Target, a bacterial Hpt domain protein: MSEAVVEQIDSSLAELMDRFFSNFAKDLVKMQVVLETRDYENLSRLGHTVKGTGYGYGFRGLGDLGSKLEKAAKDADQKSCQQLINKIEWYLANVHVEFVNE
Starting binder, a nanobody (VHH): EVQLVESGGGLVQAGGSLRLSCVASGIDLSKYRTAWYRQPPGNERDWVATIVDGVEVYADSVKGRFTVSRDNAKNTLYLQMNSLEPEDTATYYCWDGLLNIWGQGTLVTVSS

A model of the two together, with the target as the first chain:
């Protein structure tokens, strides 16, 4: 059975979650398009952005995936990039947020 | 008060189709990540499909058979289920990803 991914996010960020996930979904669509056109420089920049945004909001799993995508794109490794984009898609669909206070 | 109410479940023969609805009140579904989950008898809840800002994502077990959609004017999330199999038998739940709010569920029974 599937295991949910749970991230603990500062409750002060609750008002930003709809924009965060909307931008995440848009970036995911861009990742796929950019990979299909073999634009590895832009794909690496998307990976870097996802890494920074993921870690910055406390989405550790997303930060890790973004970091890996950045590296795979720098290597122009099409198979790894596609596998990582698929994992990022799954993460978007399945991540559960637990808001925590200081 | 935020409330999610599912409907459309029932008994259906294998190979058949059903459309589930989830009507939301107190929350604007168009702004949030929303999803369908299901709980087969005696098992944990499993993810089925998610929609966020027009992007649809599906569990492998339902790809090509199920379609998630949203009607923002009616604040309603839909799940169109085609080519149903006995393994799809479950209580289906609507879920809001911001507030972690669940509906009460609607039972789907697929007979062979």
């Amino acid at each position: 059975m599937s295991e949910a991914v749970v991230e603990q996010i500062d409750s002060s960020l609750a008002e930003l979650m709809d924009r965060f996930f909307s931008n995440f979904a848009k970036d995911l669509v861009k990742m796929q398009v950019v990979l299909e056109t073999r634009d590895y420089e832009n794909l690496s920049r998307l990976g870097h952005t996802v890494k920074g945004t993921g870690y910055g909001y406390g989405f550790r799993g997303l930060g890790d995936l973004g970091s890996k995508l950045e590296k795979a794109a720098k290597d122009a490794d099409q198979k790894s990039c596609q596998q990582l984009i698929n994992k990022i898609e799954w993460y978007l669909a399945n991540v559960h947020v637990e808001f925590v206070n200081e | 008060e935020v409330q999610l109410v599912e409907s459309g479940g029932g008994l259906v023969q294998a190979g058949g189709s059903l459309r589930l609805s989830c009507v939301a009140s107190g929350i604007d579904l168009s702004k949030y990540r929303t999803a369908w989950y299901r709980q087969p008898p005696g098992n944990e809840r499993d993810w089925v499909a998610t929609i966020v800002d027009g992007v649809e994502v599906y569990a492998d077990s339902v790809k090509g058979r199920f379609t998630v959609s949203r009607d923002n004017a009616k604040n309603t999330l839909y799940l169109q289920m085609n080519s149903l199999e006995p393994e799809d038998t479950a209580t289906y739940y609507c879920w809001d990803g911001l507030l972690n709010i669940w509906g009460q569920g609607t039972l789907v029974t697929v007979s062979s």

Residues are numbered sequentially along each chain as shown, so the nanobody positions do not follow an antibody numbering scheme. Hpt domains pass phosphoryl groups along bacterial signalling pathways. All the structures and binding changes described here were computed by a prediction model; none was measured in a lab.

In the starting model, the nanobody sat on a largely helical face of the target. Phe21, Ala25, Val29, Leu92 and Ala93 gave that face a greasy character, while Asp18, Ser22 and Glu89 added polar spots. The binder's first loop, CDR1, placed Tyr32 against the target's Asp18, and Arg33 against Phe21, Leu92 and Val95, with a hydrogen bond from Arg33 to the backbone of Val95. CDR2 brought Thr50, Val52, Asp53, Val55 and Val57. In CDR3, Trp95 met the target's His96, and Leu98 met Met17 and Phe99. Two framework residues helped: Tyr37 hydrogen-bonded to His96, and Trp47 lay against Trp90, Ala93 and Asn94.

Each design below altered the current lead. Its mutations were kept only if predicted binding improved; otherwise the next design returned to the same lead.

Within the binder, the Asp53Ala change was predicted to decrease its affinity for the target. Asp53, in CDR2, had hydrogen-bonded to the target's Ser22 and rested against it. Alanine has no polar group to offer that serine, which probably explains the loss. The model no longer gave a reliable placement, so any new contacts can't be read.

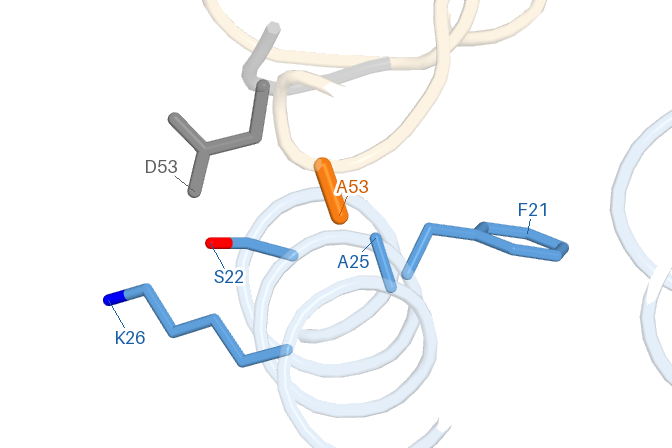
Asp53Ala, with the old side chain in gray and the new one in orange, laid onto the earlier pose near target residues Phe21, Ser22, Ala25 and Lys26 in blue. Throughout, dashed lines are the polar contacts of just the one model drawn; the text counts only contacts that most of the models share.

Arg33Lys, when placed in the current lead, was predicted to shift binding to the target unfavorably. Lysine kept the positive charge in CDR1 and still hydrogen-bonded to the target's backbone, now at both Leu92 and Val95. What disappeared was the packing against Phe21, Leu92 and Val95. That lost contact is the likely cost, since hydrogen bonding was not the part that suffered.

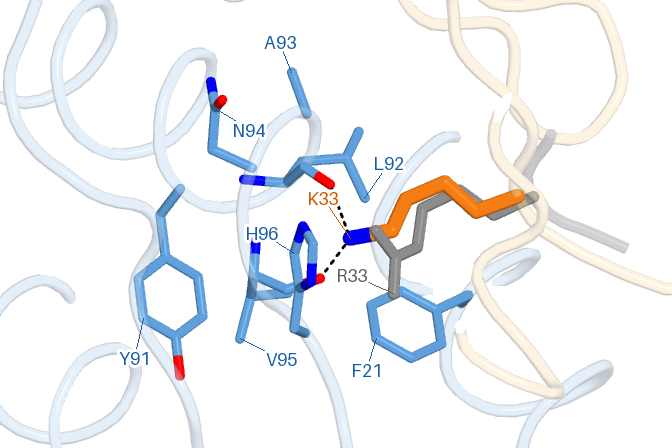
Arg33Lys near target residues Phe21, Leu92, Val95 and His96.

Binding to the target under Tyr32Phe was predicted to be strongly impaired. In CDR1, Tyr32 had lain against the target's Asp18. Phenylalanine keeps the ring but drops the hydroxyl, and a bulky, wholly nonpolar ring is probably a poor neighbor for a charged aspartate. The interface could not be placed reliably, so this remains a guess.

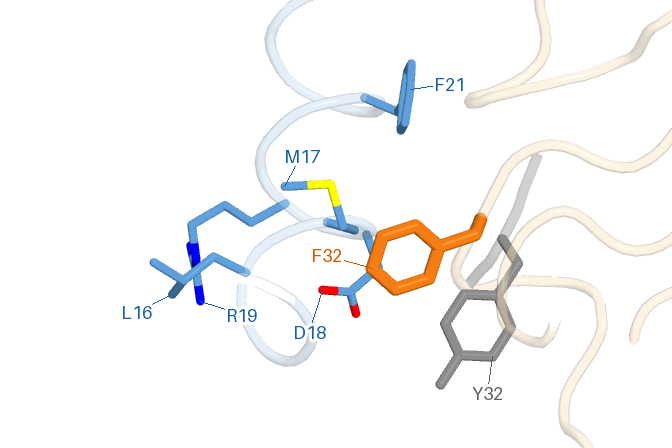
Tyr32Phe laid onto the earlier pose, near target residues Met17, Asp18 and Phe21.

Within the binder, the combined Tyr32Phe, Arg33Val and Val57Arg change was predicted to decrease its affinity for the target by a large margin. Together these mutations disturbed the neighbors of Asp18, of Phe21, Leu92 and Val95, and of Glu89 and Ala93 on the target. Tyr32Phe had already done badly alone, but this design can't divide the blame among the three, and the model offered no dependable pose.

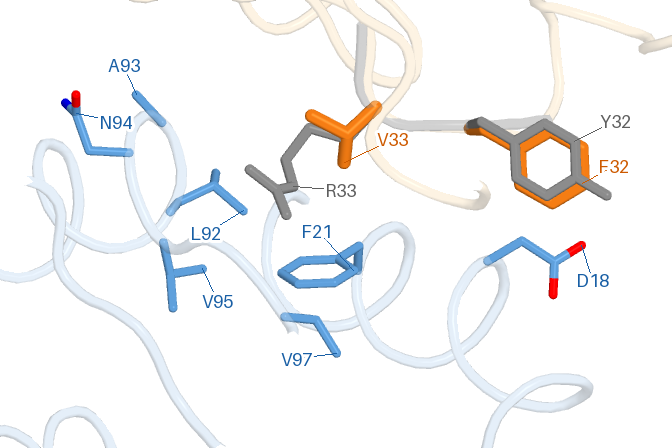
Arg33Val and Tyr32Phe laid onto the earlier pose, near target residues Asp18, Phe21, Leu92 and Val95.

Arg33Met, when placed in the current lead, was predicted to shift binding to the target very unfavorably. Methionine is long and flexible like arginine, but uncharged and unable to replace the hydrogen bond to the backbone of the target's Val95. That missing polar partner likely hurt. No trustworthy contacts emerged for the new side chain.

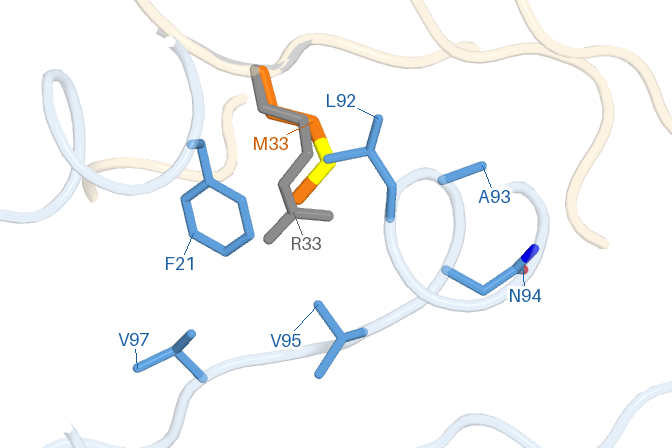
Arg33Met laid onto the earlier pose, near target residues Phe21, Leu92, Asn94 and Val95.

Binding to the target under Val57Ser, Leu98Asp and Asn100Met together was predicted to be strongly impaired. Val57 had covered Glu89 and Ala93, Leu98 had covered Met17 and Phe99, and Asn100 had only grazed His96. Putting a charged aspartate where leucine met two nonpolar target residues looks costly, but the three mutations were not separated, and their contacts could not be resolved.

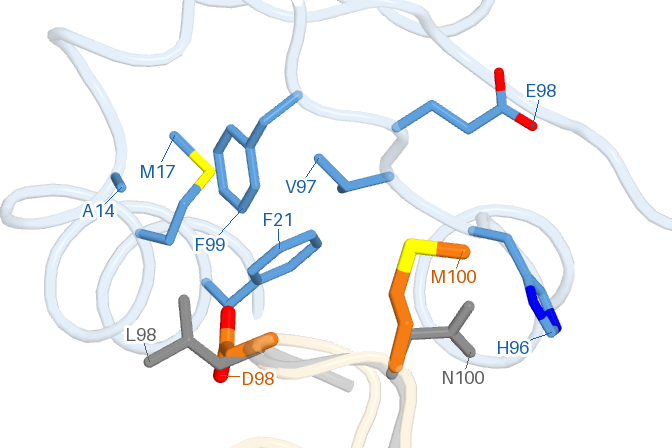
Leu98Asp and Asn100Met laid onto the earlier pose, near target residues Met17, His96 and Phe99.

Within the binder, the Asp53Glu change was not predicted to alter its affinity for the target. Glutamate is one carbon longer than aspartate but carries the same charge. It kept both the hydrogen bond to the target's Ser22 and the contact against it, which fits the unchanged result. The mutation was not carried forward.

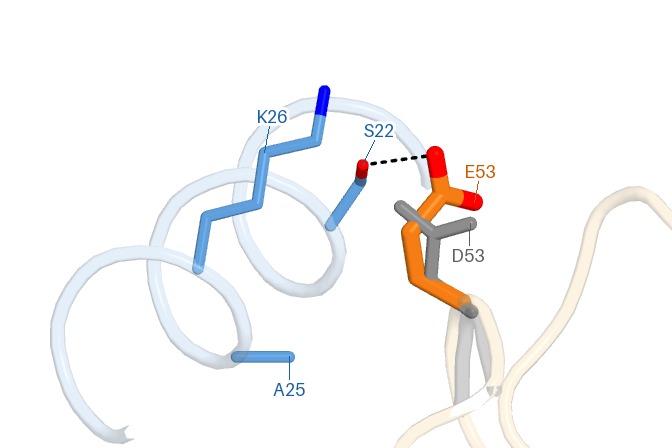
Asp53Glu near target residues Ser22, Ala25 and Lys26.

Val57Arg, when placed in the current lead, was predicted to shift binding to the target very unfavorably. Valine 57, in CDR2, had sat against the target's Glu89 and Ala93. An arginine might seem a natural partner for a glutamate, yet its size and charge were probably a poor match for a spot filled by a compact, greasy side chain. The model found no reliable arrangement to show more.

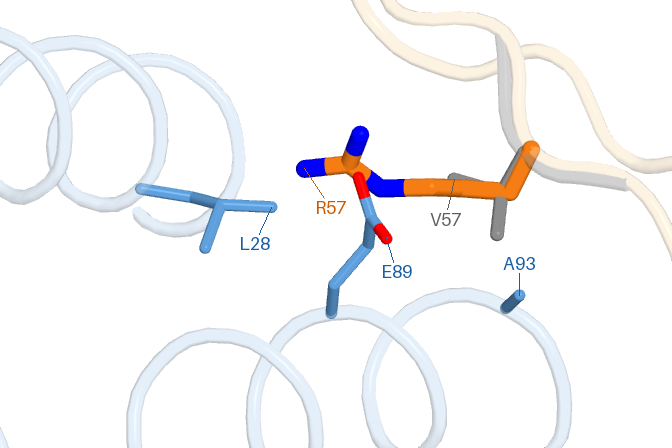
Val57Arg laid onto the earlier pose, near target residues Leu28, Glu89 and Ala93.

Binding to the target under Val57Ile was predicted to be improved. Isoleucine held on to Glu89 and Ala93 and also reached the target's Leu92. The added nonpolar bulk likely helped by covering more of this greasy patch. Val57Ile was kept, making this design the current lead.

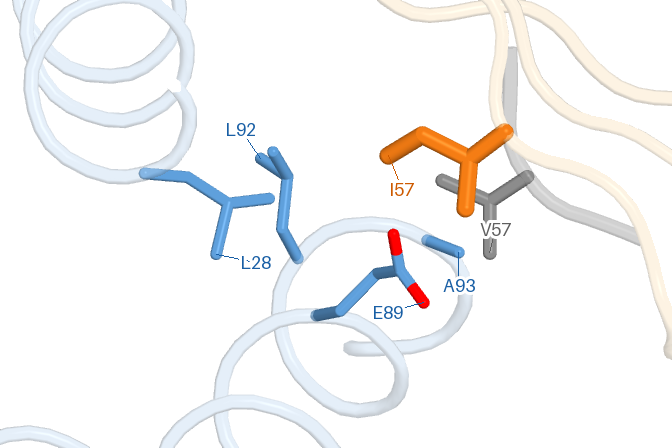
Val57Ile near target residues Leu28, Glu89, Leu92 and Ala93.

Within the binder, the combined Lys31His, Val55Leu and Asn100Ser change was predicted to increase its affinity for the target. His31 only brushed the target's Asp18, as Lys31 had. Leu55 stayed against Ala25 and Val29, while Ser100 lost the hydrogen bond that Asn100 had made to His96 in this lead. The listed contacts don't explain the gain, and it can't be assigned to any one mutation. All three were carried forward.

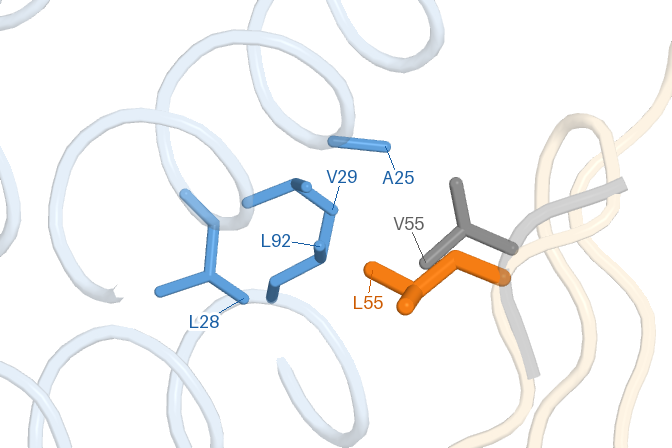
Val55Leu near target residues Ala25, Leu28, Val29 and Leu92.

Thr50Ser, when placed in the current lead, was predicted to shift binding to the target very unfavorably. Thr50, in CDR2, had hydrogen-bonded to the backbone of the target's Ala93 and also lain against that residue. Serine keeps the hydroxyl but loses a methyl group, so less nonpolar contact may be part of the answer. The size of the drop is harder to account for, as the new pose was unreliable.

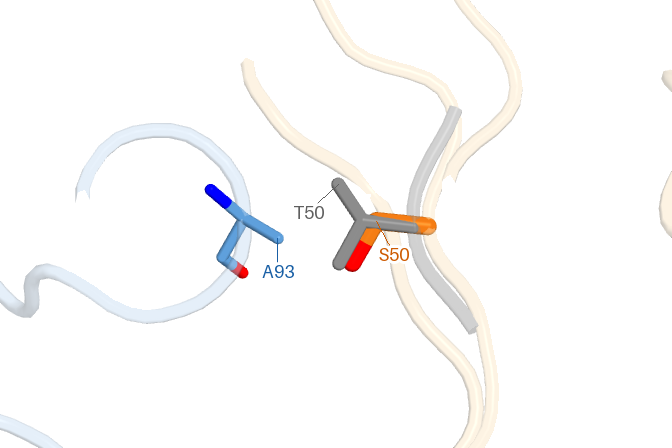
Thr50Ser laid onto the earlier pose, near target residue Ala93.

Binding to the target under His31Lys was predicted to be preserved. This mutation restored the starting residue in CDR1 while leaving the lead's other changes in place. Lysine, like histidine, made only light contact with the target's Asp18, so there was little for the swap to gain or lose. The lead kept His31.

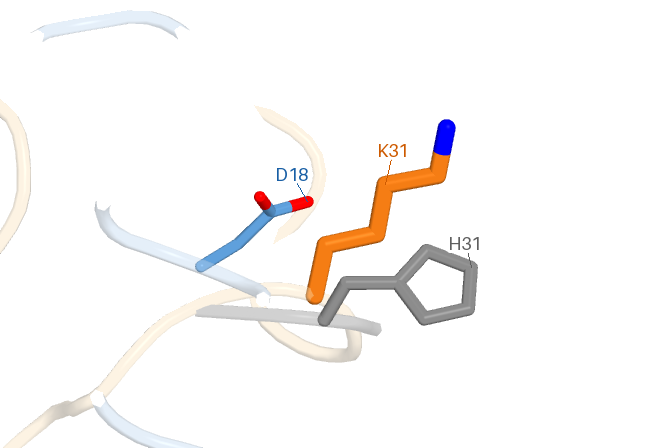
His31Lys near target residue Asp18.

Within the binder, the Tyr32Ala change was predicted to increase its affinity for the target. Tyrosine had rested against Asp18, and alanine was left with only a faint touch. Fewer contacts don't explain a gain; perhaps a smaller side chain simply suited the space beside Asp18 better. Tyr32Ala was kept, and this design became the current lead.

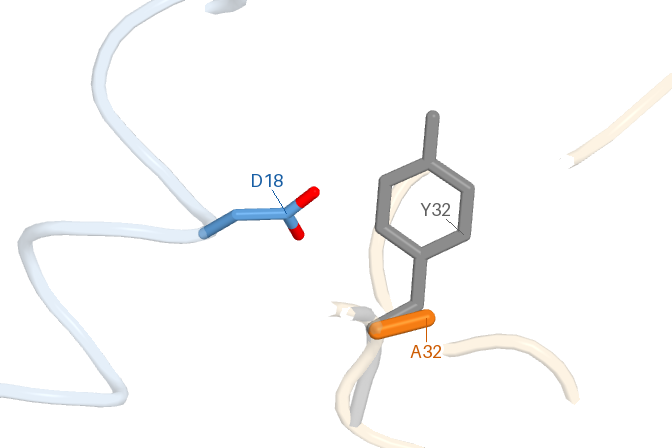
Tyr32Ala near target residue Asp18.

Thr50Val, Ile57Arg and Leu98Ile, when placed together in the current lead, were predicted to shift binding to the target very unfavorably. Valine can't supply the side-chain hydrogen bond Thr50 had made to the backbone of Ala93, and arginine put charge where Ile57 had covered Glu89, Leu92 and Ala93. Either could have hurt. Leu98, until then against Met17, changed only in shape. No dependable pose separated their effects.

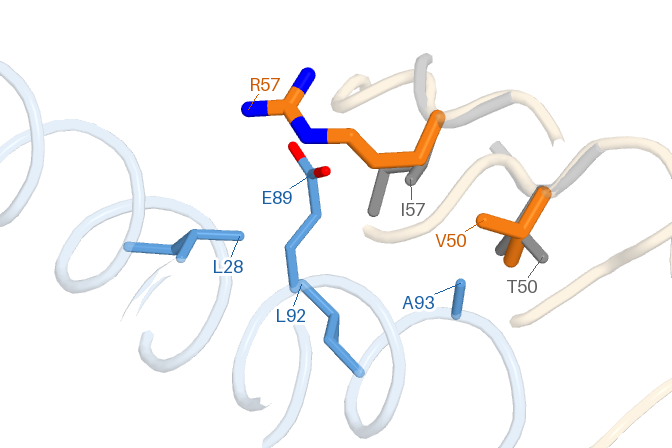
Ile57Arg and Thr50Val laid onto the earlier pose, near target residues Leu28, Glu89, Leu92 and Ala93.

Binding to the target under Arg33Trp was predicted to be strongly impaired. In this lead, Arg33 hydrogen-bonded to the backbone of the target's Leu92 and Val95 while lying against Phe21 and Val95. Tryptophan offers plenty of nonpolar surface, but it is bulky and lacks arginine's charge, and probably could not do both jobs. Its own contacts could not be determined.

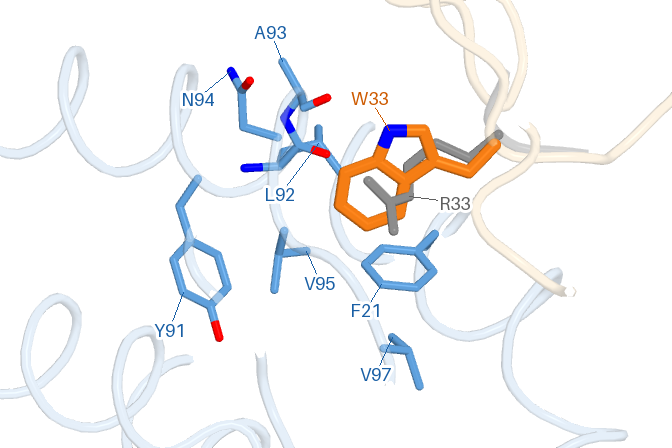
Arg33Trp laid onto the earlier pose, near target residues Phe21, Leu92, Asn94 and Val95.

Within the binder, the Asp53Ser change was not predicted to alter its affinity for the target. Serine is smaller than aspartate and uncharged, yet it kept the hydrogen bond to the target's Ser22 and the contact against it. A small polar group therefore seems to be enough here, with no need for a negative charge. The lead retained Asp53.

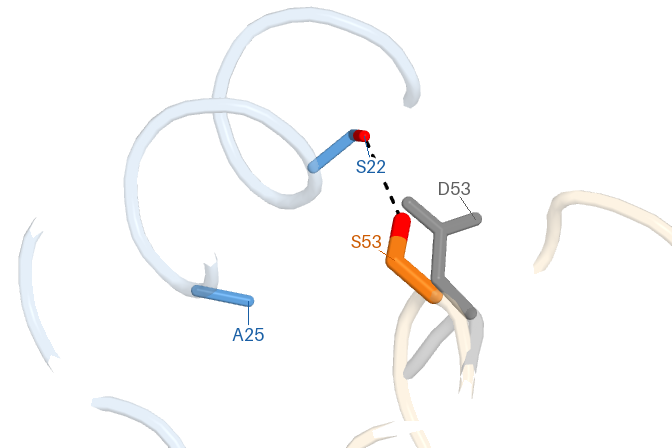
Asp53Ser near target residues Ser22 and Ala25.

Arg33Leu, Thr50Gln and Leu98Ser, when placed together in the current lead, were predicted to shift binding to the target very unfavorably. Leucine removed arginine's charge and its hydrogen bonds to the target's backbone, glutamine put a larger side chain beside Ala93, and serine gave up most of the nonpolar surface facing Met17. Any of these might have contributed, but the design can't rank them, and no reliable contacts were found.

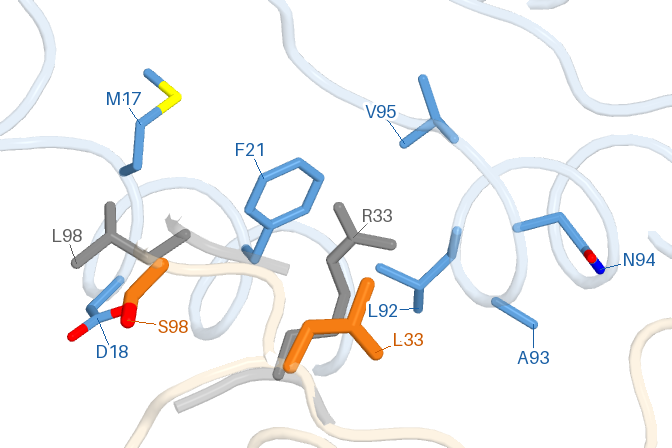
Arg33Leu and Leu98Ser laid onto the earlier pose, near target residues Met17, Phe21, Leu92 and Val95.

Binding to the target under His31Arg was predicted to be preserved. Arginine, like histidine, touched Asp18 only lightly. Elsewhere in the binder, Leu98 gained contact with the target's Phe99, but with no overall benefit in the prediction. The lead kept His31.

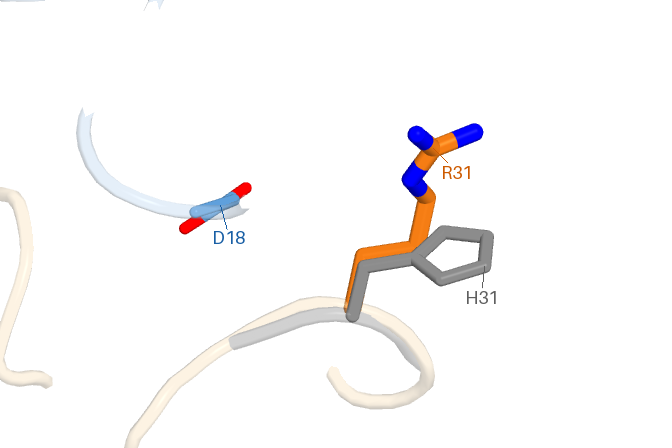
His31Arg near target residue Asp18.

The best design overall was therefore the one that introduced Tyr32Ala. It carried Lys31His, Tyr32Ala, Val55Leu, Val57Ile and Asn100Ser relative to the start, and its predicted binding was far better.

Best design: EVQLVESGGGLVQAGGSLRLSCVASGIDLSHARTAWYRQPPGNERDWVATIVDGLEIYADSVKGRFTVSRDNAKNTLYLQMNSLEPEDTATYYCWDGLLSIWGQGTLVTVSS

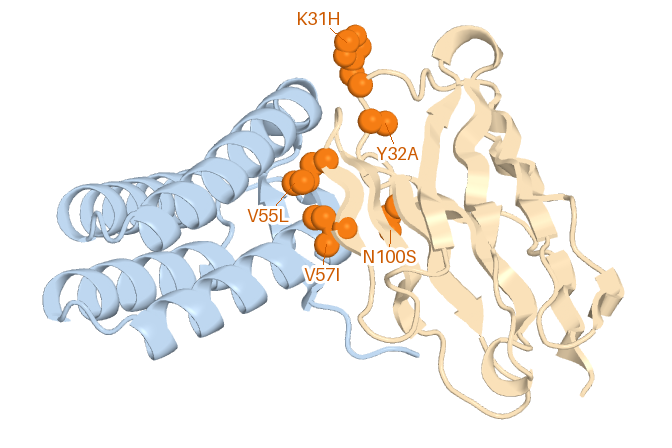
The whole final complex, with the target in pale blue, the binder in pale orange and the side chains that differ from the start as orange spheres.

What does this target want from a binder? The predictions favor an arginine at position 33, which combines packing against Phe21 and Val95 with hydrogen bonds to the target's backbone. Lysine kept only the bonds and did worse, while methionine and tryptophan did far worse.

At position 53, the predictions favor a polar side chain that can hydrogen-bond to Ser22. Aspartate, glutamate and serine were about equal; alanine was worse. Position 57 calls for a compact, branched nonpolar residue, with isoleucine ahead of valine, and arginine is best avoided despite the nearby Glu89. Threonine looks best at position 50, where even serine was predicted to be far worse.

Beside Asp18, the predictions favor a small residue at position 32: alanine helped, whereas phenylalanine hurt badly in an earlier lead. Position 31 is forgiving, with histidine, lysine and arginine about level.

Other lessons are less certain. Leucine at 55 and serine at 100 arrived in a favorable combination, so their separate value is unknown. Leu98 faces Met17 and is sensibly left nonpolar, but every replacement there came with other mutations. Val52, Trp47 and Trp95 were never changed; their contacts with the target's Phe21, Ala25, Leu92, Trp90, Ala93, Asn94 and His96 persist in the final model, which makes them reasonable to keep.